Substitutions in a minibinder against an ArsR-type helix-turn-helix protein

A binder at this site has to cover nonpolar surface while accommodating the polar and charged groups that surround it. The target, an HTH arsR-type domain-containing protein, presents alanine, leucine and aromatic side chains alongside hydroxyls and amides, with lysine and arginine nearby. Shielding the nonpolar groups from water is generally favorable, whereas burying a polar group is costly unless it finds a partner.

Target sequence: MPETEHGRIGADAVAASEDSMPDWIDVFALCADATRMKILIAMHAAPDSSVSQLAAATSLGANTVTQALATLYKAGVVDVRADGRYRRWILTHPDVHRLLHQMQAPHSALHPEHHEP

Starting minibinder, 94 residues: SPPLTREEKRERFMRRLRELLRESGAGPSPAVLAQGSPEEAIESLLFQTDMLLSDADPGDDARLGALLEELFSENFFPEVVELARRLFEVYVAQ

The predicted pose of the binder on its target:
């Protein structure tokens, strides 16, 4: 192949990625934290968890969990839903969800097979 | 008359806490200020406080108080923590 074709192919790939690259950098930065990763793994496995449930699952203190959730919420990675008086946390960022799948993080045992009254 | 509902107590506490933090002359601690604007830091702490209040079991005010004490002591100067503690005492007594 011509010597300059590898350079052109690489440059085209970089140019094609420029629009999405800042978002991926932000995802990696958010995931480069052990506390946030533990919470994300727990949420991926058990959607609709409360703060107390996440604290128990991760062995983190409640204040550590609320601080991490605030960071993830501001970044658009998680969301909260009201369920009566309870607040339920879910993972909403599709790229983070796919990243957890690529790492073979457990999918929820409580997912669709959950018995409903 | 009637006693306040849990939601009304939470809403009243959060409103008064927001006013306290915005009107405080002491403001957030230097560690909090290093993380961003004072306003962003206050809103994040209000959000965390609201999470703790919403997650707490009814009648478990001692545990909730300890968690709030820890949260505020890590983020504010002692005079702000004292005012917040007094506000929580009103929350419990309602």

All structures and outcomes described here were computed, and none was measured. Each mutant was made from, and compared with, the best design so far, called the parent sequence.

The first mutant changed F to E at position 47, in the binder's third helix, where the phenyl ring lay against target A70, Y73 and W89. It was far less likely to bind, by the model. No reliable binding arrangement emerged, plausibly because a carboxylate is expensive to bury against a methyl group and aromatic rings.

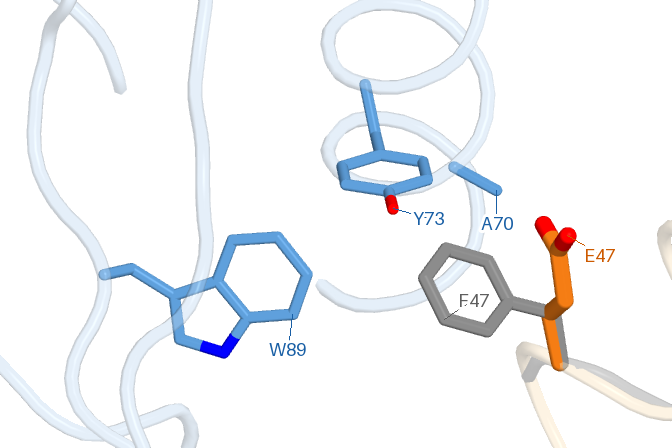
F to E at position 47, overlaid on the parent's pose, with the old side chain in gray, the new one in orange and target A70, Y73 and W89 in blue. The close-ups each come from a single predicted structure, whose polar contacts are dashed; a bond that most other predictions lack is treated as absent in the text.

The same ring, resting on target A70, Y73 and W89, was next given a hydroxyl by changing F to Y at position 47. This mutant underperformed badly in silico and could not be placed on the target with confidence. The patch may have had neither room nor a hydrogen-bond partner for the polar tip.

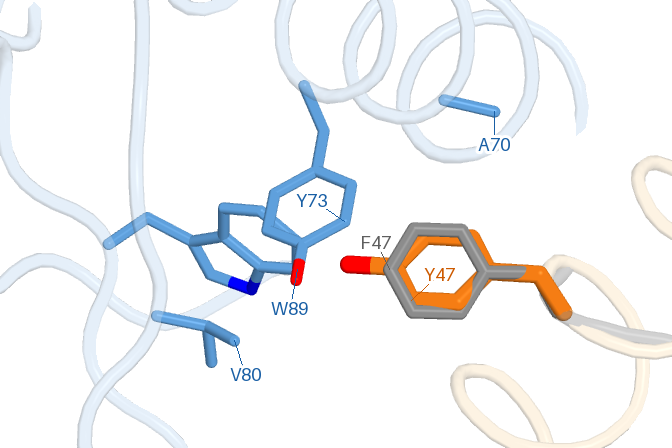
F to Y at position 47, overlaid on the parent's pose beside target A70, Y73, V80 and W89.

A double mutant combined R to K at position 6 with L to I at position 52. Binder R6, in the first helix, sat near the like charge of target R85, and L52, in the third, touched target A62 and T66. The pair fell far below the parent sequence in silico, with no dependable pose. Lysine kept the positive charge, while isoleucine's branching near the backbone may have disturbed helical packing, but their effects could not be separated.

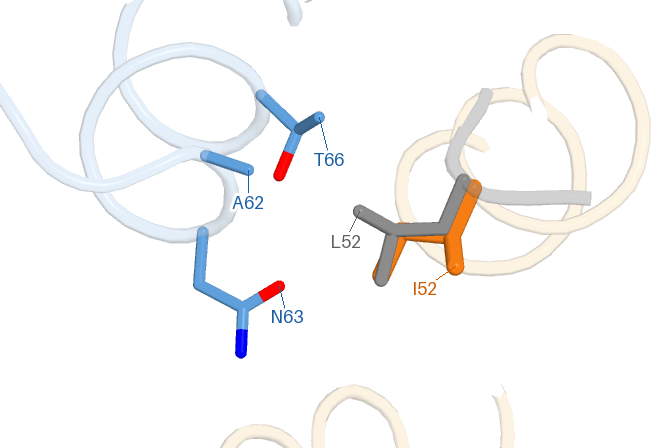
L to I at position 52, with target A62, N63 and T66.

Next came D to Q at position 50 and D to F at position 57. Binder D50, in the third helix, formed a salt bridge with target R87, and D57, in the following loop, formed one with target R85. By the model, binding became much less likely, and the complex was left uncertain. Removing both acids opposite these arginines probably cost electrostatic attraction, although the bulky phenylalanine could also have been responsible.

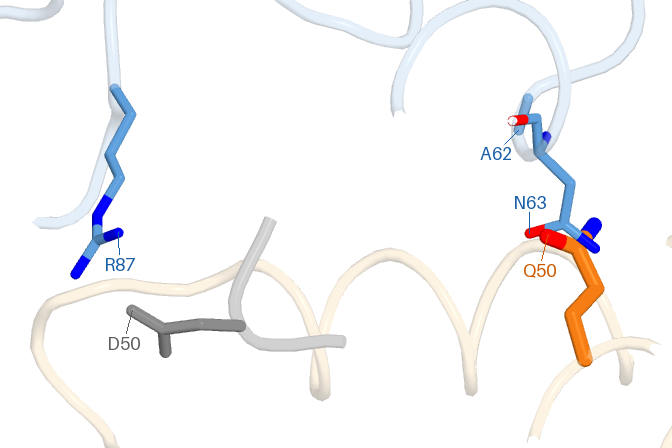
D to Q at position 50, overlaid on the parent's pose with target A62, N63 and R87.

The substitution of E to L at position 40 replaced a third-helix glutamate that was paired with target K74. The mutant performed about as well as the parent sequence in silico and was not carried forward. Leucine only grazed K74, which suggested that the salt bridge contributed little, as is common for ion pairs exposed to water.

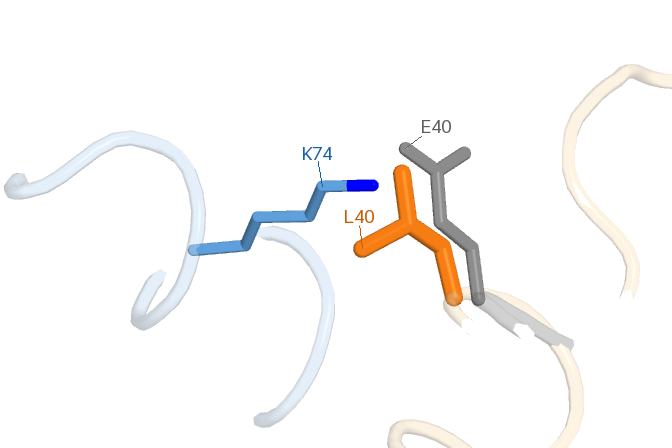
E to L at position 40, with target K74.

At the end of the third helix, binder D55 nestled against target V51 and S52 and hydrogen bonded to both the backbone and side chain of S52. Changing D to S at position 55 made the design far less likely to bind, by the model. No trustworthy pose remained. Serine was probably too short to reproduce the carboxylate's hydrogen bonds or its packing.

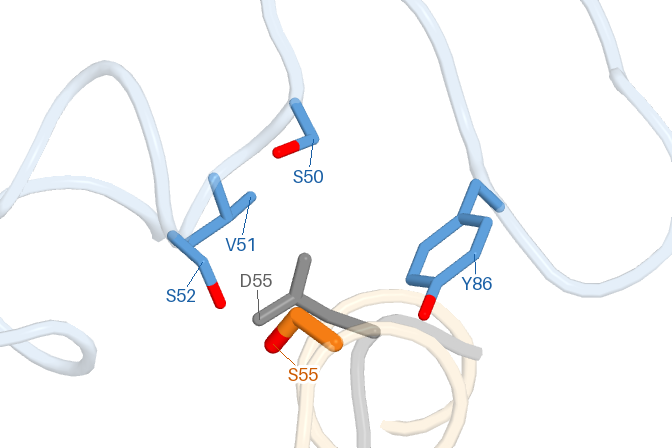
D to S at position 55, with target S50, V51, S52 and Y86.

Another mutant changed D to H at position 55, putting an imidazole in place of the group that engaged target V51 and S52. It underperformed by a wide margin in silico, and its placement was unresolved. Histidine can form hydrogen bonds, but its larger, mostly neutral ring presumably could not match the geometry of aspartate.

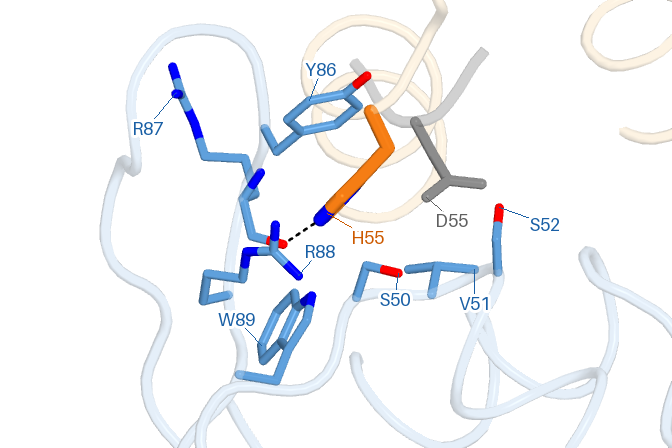
D to H at position 55, with target residues including V51, S52, R87 and W89.

E to R at position 40 was then combined with R to Y at position 63. Binder E40 had its salt bridge to target K74, while binder R63, in the fourth helix, only brushed target A62. The model rated this mutant much less likely to bind and gave no convincing complex. Since leucine had been tolerated at position 40, the lost salt bridge was an unlikely explanation. Repulsion from K74 and crowding by the tyrosine both remained possible.

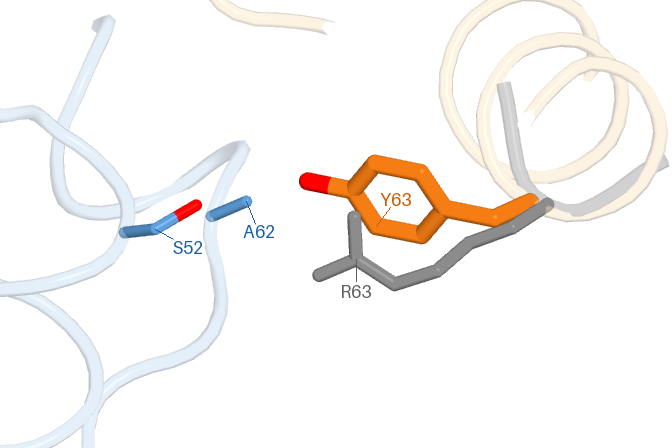
R to Y at binder position 63, overlaid on the parent's pose with target S52 and A62.

The next substitution, F to L at position 47, exchanged the ring lying on target A70, Y73 and W89 for an aliphatic side chain. The mutant outperformed the starting design in silico and became the parent sequence. L47 still rested on A70 and Y73 but no longer on W89. Together with the glutamate and tyrosine results, this suggested a preference for a compact nonpolar group, perhaps because it let the helix settle more comfortably.

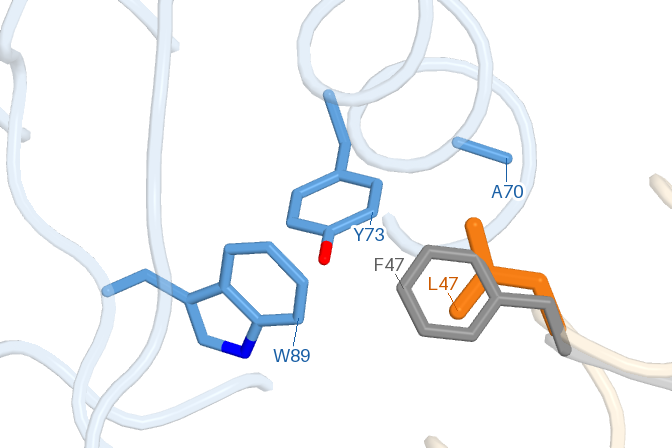
F to L at position 47, with target A70, Y73 and W89.

In this parent sequence, the neighboring binder residue Q48 lay across target T66, Q67 and A70. A mutant with Q to H at position 48 underperformed severely in silico. No pose was reliable enough to inspect, but a short, rigid ring may have been unable to follow the target helix as a flexible chain could.

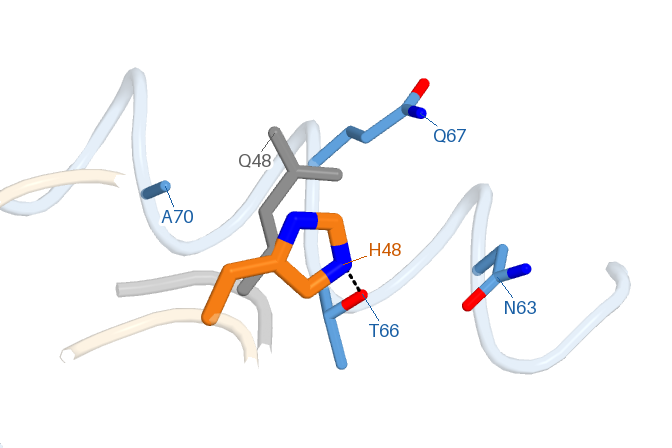
Q to H at position 48, with target N63, T66, Q67 and A70.

Adjacent substitutions followed, S to D at position 54 and D to L at position 55. Binder S54 touched target R87, and D55 made its hydrogen bonds to target S52. The mutant was less likely to bind, by the model. D54 stayed against R87 and hydrogen bonded to its backbone, L55 contacted target V51, S52 and A62, and binder L52 gained contact with A62. However, the hydrogen bonds to S52 disappeared, as did the salt bridge from binder D57 to target R85. The new contacts apparently made up for only part of these losses.

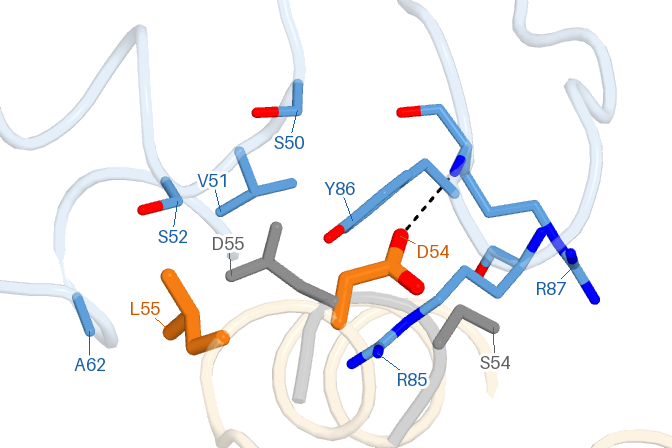
S to D at position 54 and D to L at position 55, with target residues including V51, S52, A62, R85 and R87.

Q to R at position 48 was paired with L to N at position 67. Binder Q48 covered target T66, Q67 and A70, while binder L67, in the fourth helix, touched target A62 and hydrogen bonded through its backbone to target N63. This mutant outperformed the parent sequence in silico, and both substitutions were kept. R48 preserved the glutamine's packing and added hydrogen bonds to T66 and the backbone of N63. N67 retained the backbone hydrogen bond but left A62, and the salt bridge from binder D57 to target R85 was lost. Arginine's reach and hydrogen-bond donors seemed the likelier source of the gain, though this mutant alone could not establish that.

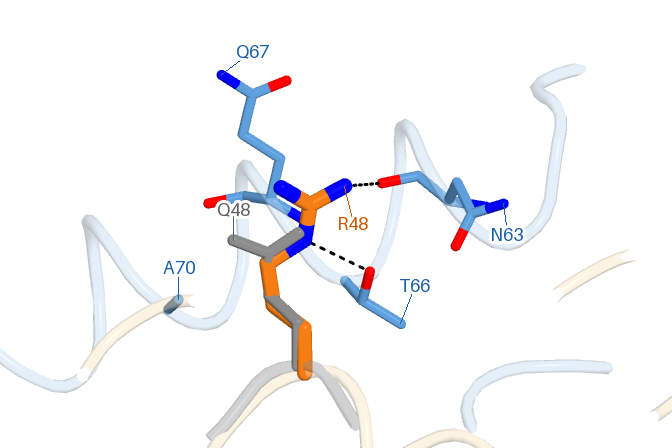
Q to R at position 48, with target N63, T66, Q67 and A70.

The following mutant carried R to P at position 6 and L to W at position 83. Binder R6 lay near target R85, and L83, in the fifth helix, had no persistent contact with the target. By the model, the mutant was more likely to bind, and it became the parent sequence. Neither new residue consistently touched the target, so direct contacts did not explain the gain. Relief of repulsion from R85 or a change within the binder's own fold may have helped.

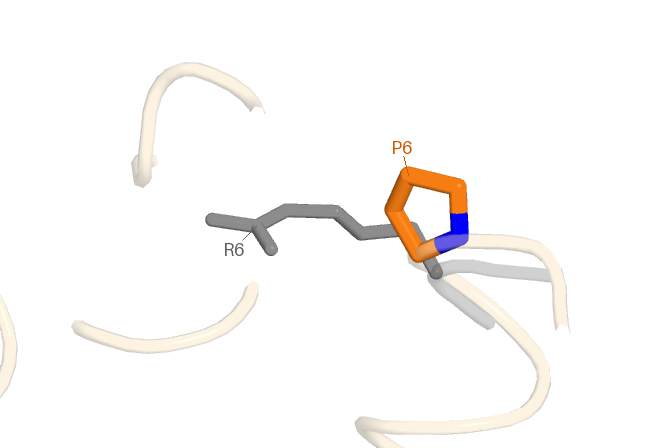
R to P at position 6, with no target residue near enough to be drawn.

T to S at position 5 altered a binder loop residue that made no lasting contact with the target. Performance in silico was essentially unchanged, and the parent sequence was retained. Serine also stayed clear of the target, consistent with the lost methyl group having no role at the interface.

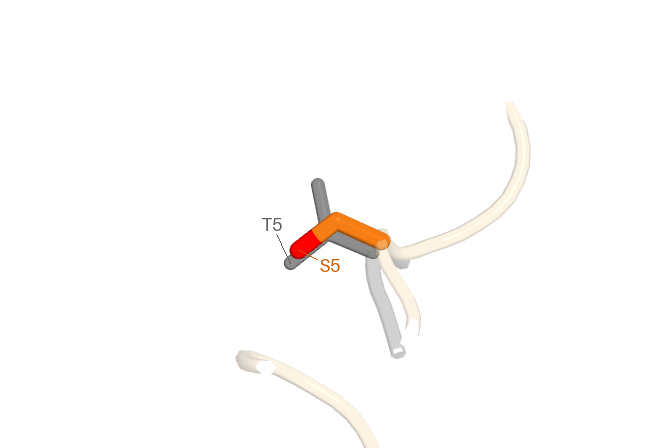
T to S at position 5, with no target residue close enough to show.

Changing N to L at position 67 restored the original residue where the binder's backbone hydrogen bonded to target N63. The mutant was about as likely to bind as the parent sequence, by the model, so N67 stayed. Leucine kept that bond and regained contact with target A62, without evident benefit. A backbone interaction can be indifferent to the side chain, and this result pointed to R48 as the source of the earlier paired gain.

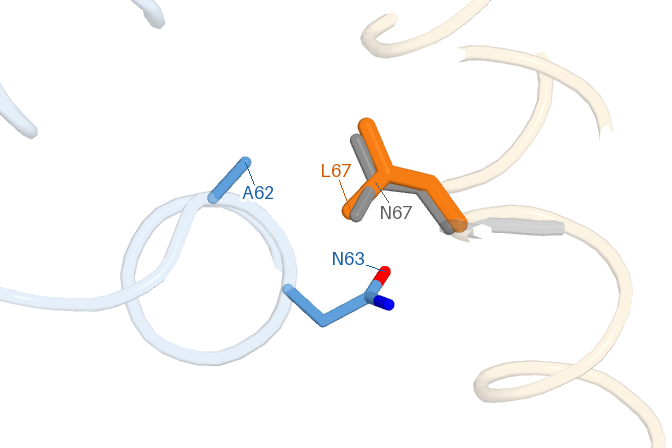
N to L at position 67, with target A62 and N63.

L to F at position 52 was combined with E to S at position 70. Binder L52 rested on target T66, and binder E70, in the fourth helix, hydrogen bonded to target N63. The mutant underperformed in silico and was set aside. F52 spread over target A62, N63 and T66, and S70 still bonded to N63, but the backbone hydrogen bond from binder N67 was lost. The larger ring or the shorter serine may have shifted the fourth helix relative to N63.

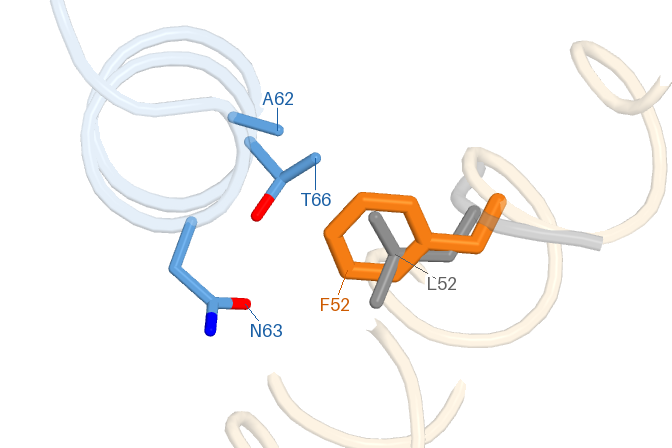
L to F at position 52, with target A62, N63 and T66.

The best design overall carried R to P at position 6, F to L at position 47, Q to R at position 48, L to N at position 67 and L to W at position 83. It far outperformed the starting design in silico, and its interface was predicted with confidence.

Final sequence: SPPLTPEEKRERFMRRLRELLRESGAGPSPAVLAQGSPEEAIESLLLRTDMLLSDADPGDDARLGANLEELFSENFFPEVVEWARRLFEVYVAQ

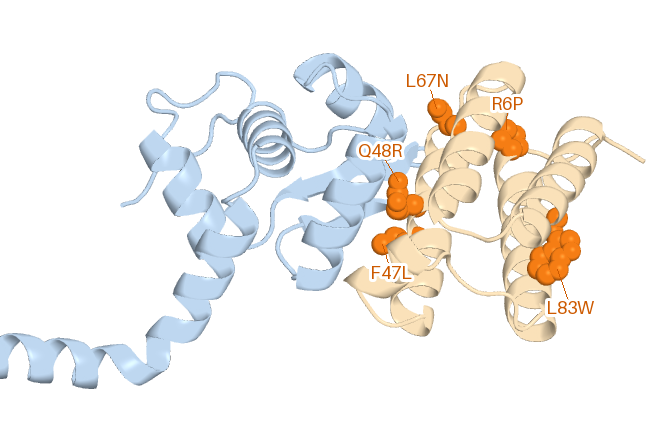
The whole final complex, with the target in pale blue, the binder in pale orange and side chains that differ from the start as orange spheres.

Taken together, the predictions favored an interface carried by the binder's third helix. They preferred a compact nonpolar leucine at position 47 against target A70 and Y73, a long hydrogen-bond donor at position 48 reaching target N63 and T66, and aspartate at position 55 bonding to target S52 and the backbone of V51. Binder M51, never varied, covered target T66, L69, A70 and W89, with L52 beside it on T66. At the margins, binder E70 and the backbone at position 67, whether leucine or asparagine, engaged target N63. Binder E7 paired with target R87, and the loop residues A56 and P58 met target R85.

The predictions disfavored a charged or polar-tipped side chain at position 47, histidine at position 48, and serine or histidine in place of D55. With less certainty, because the substitutions came in pairs, they also argued against isoleucine or phenylalanine at position 52, leucine at position 55, a positive charge facing target K74, and removing both binder D50 and D57 opposite the target's arginines.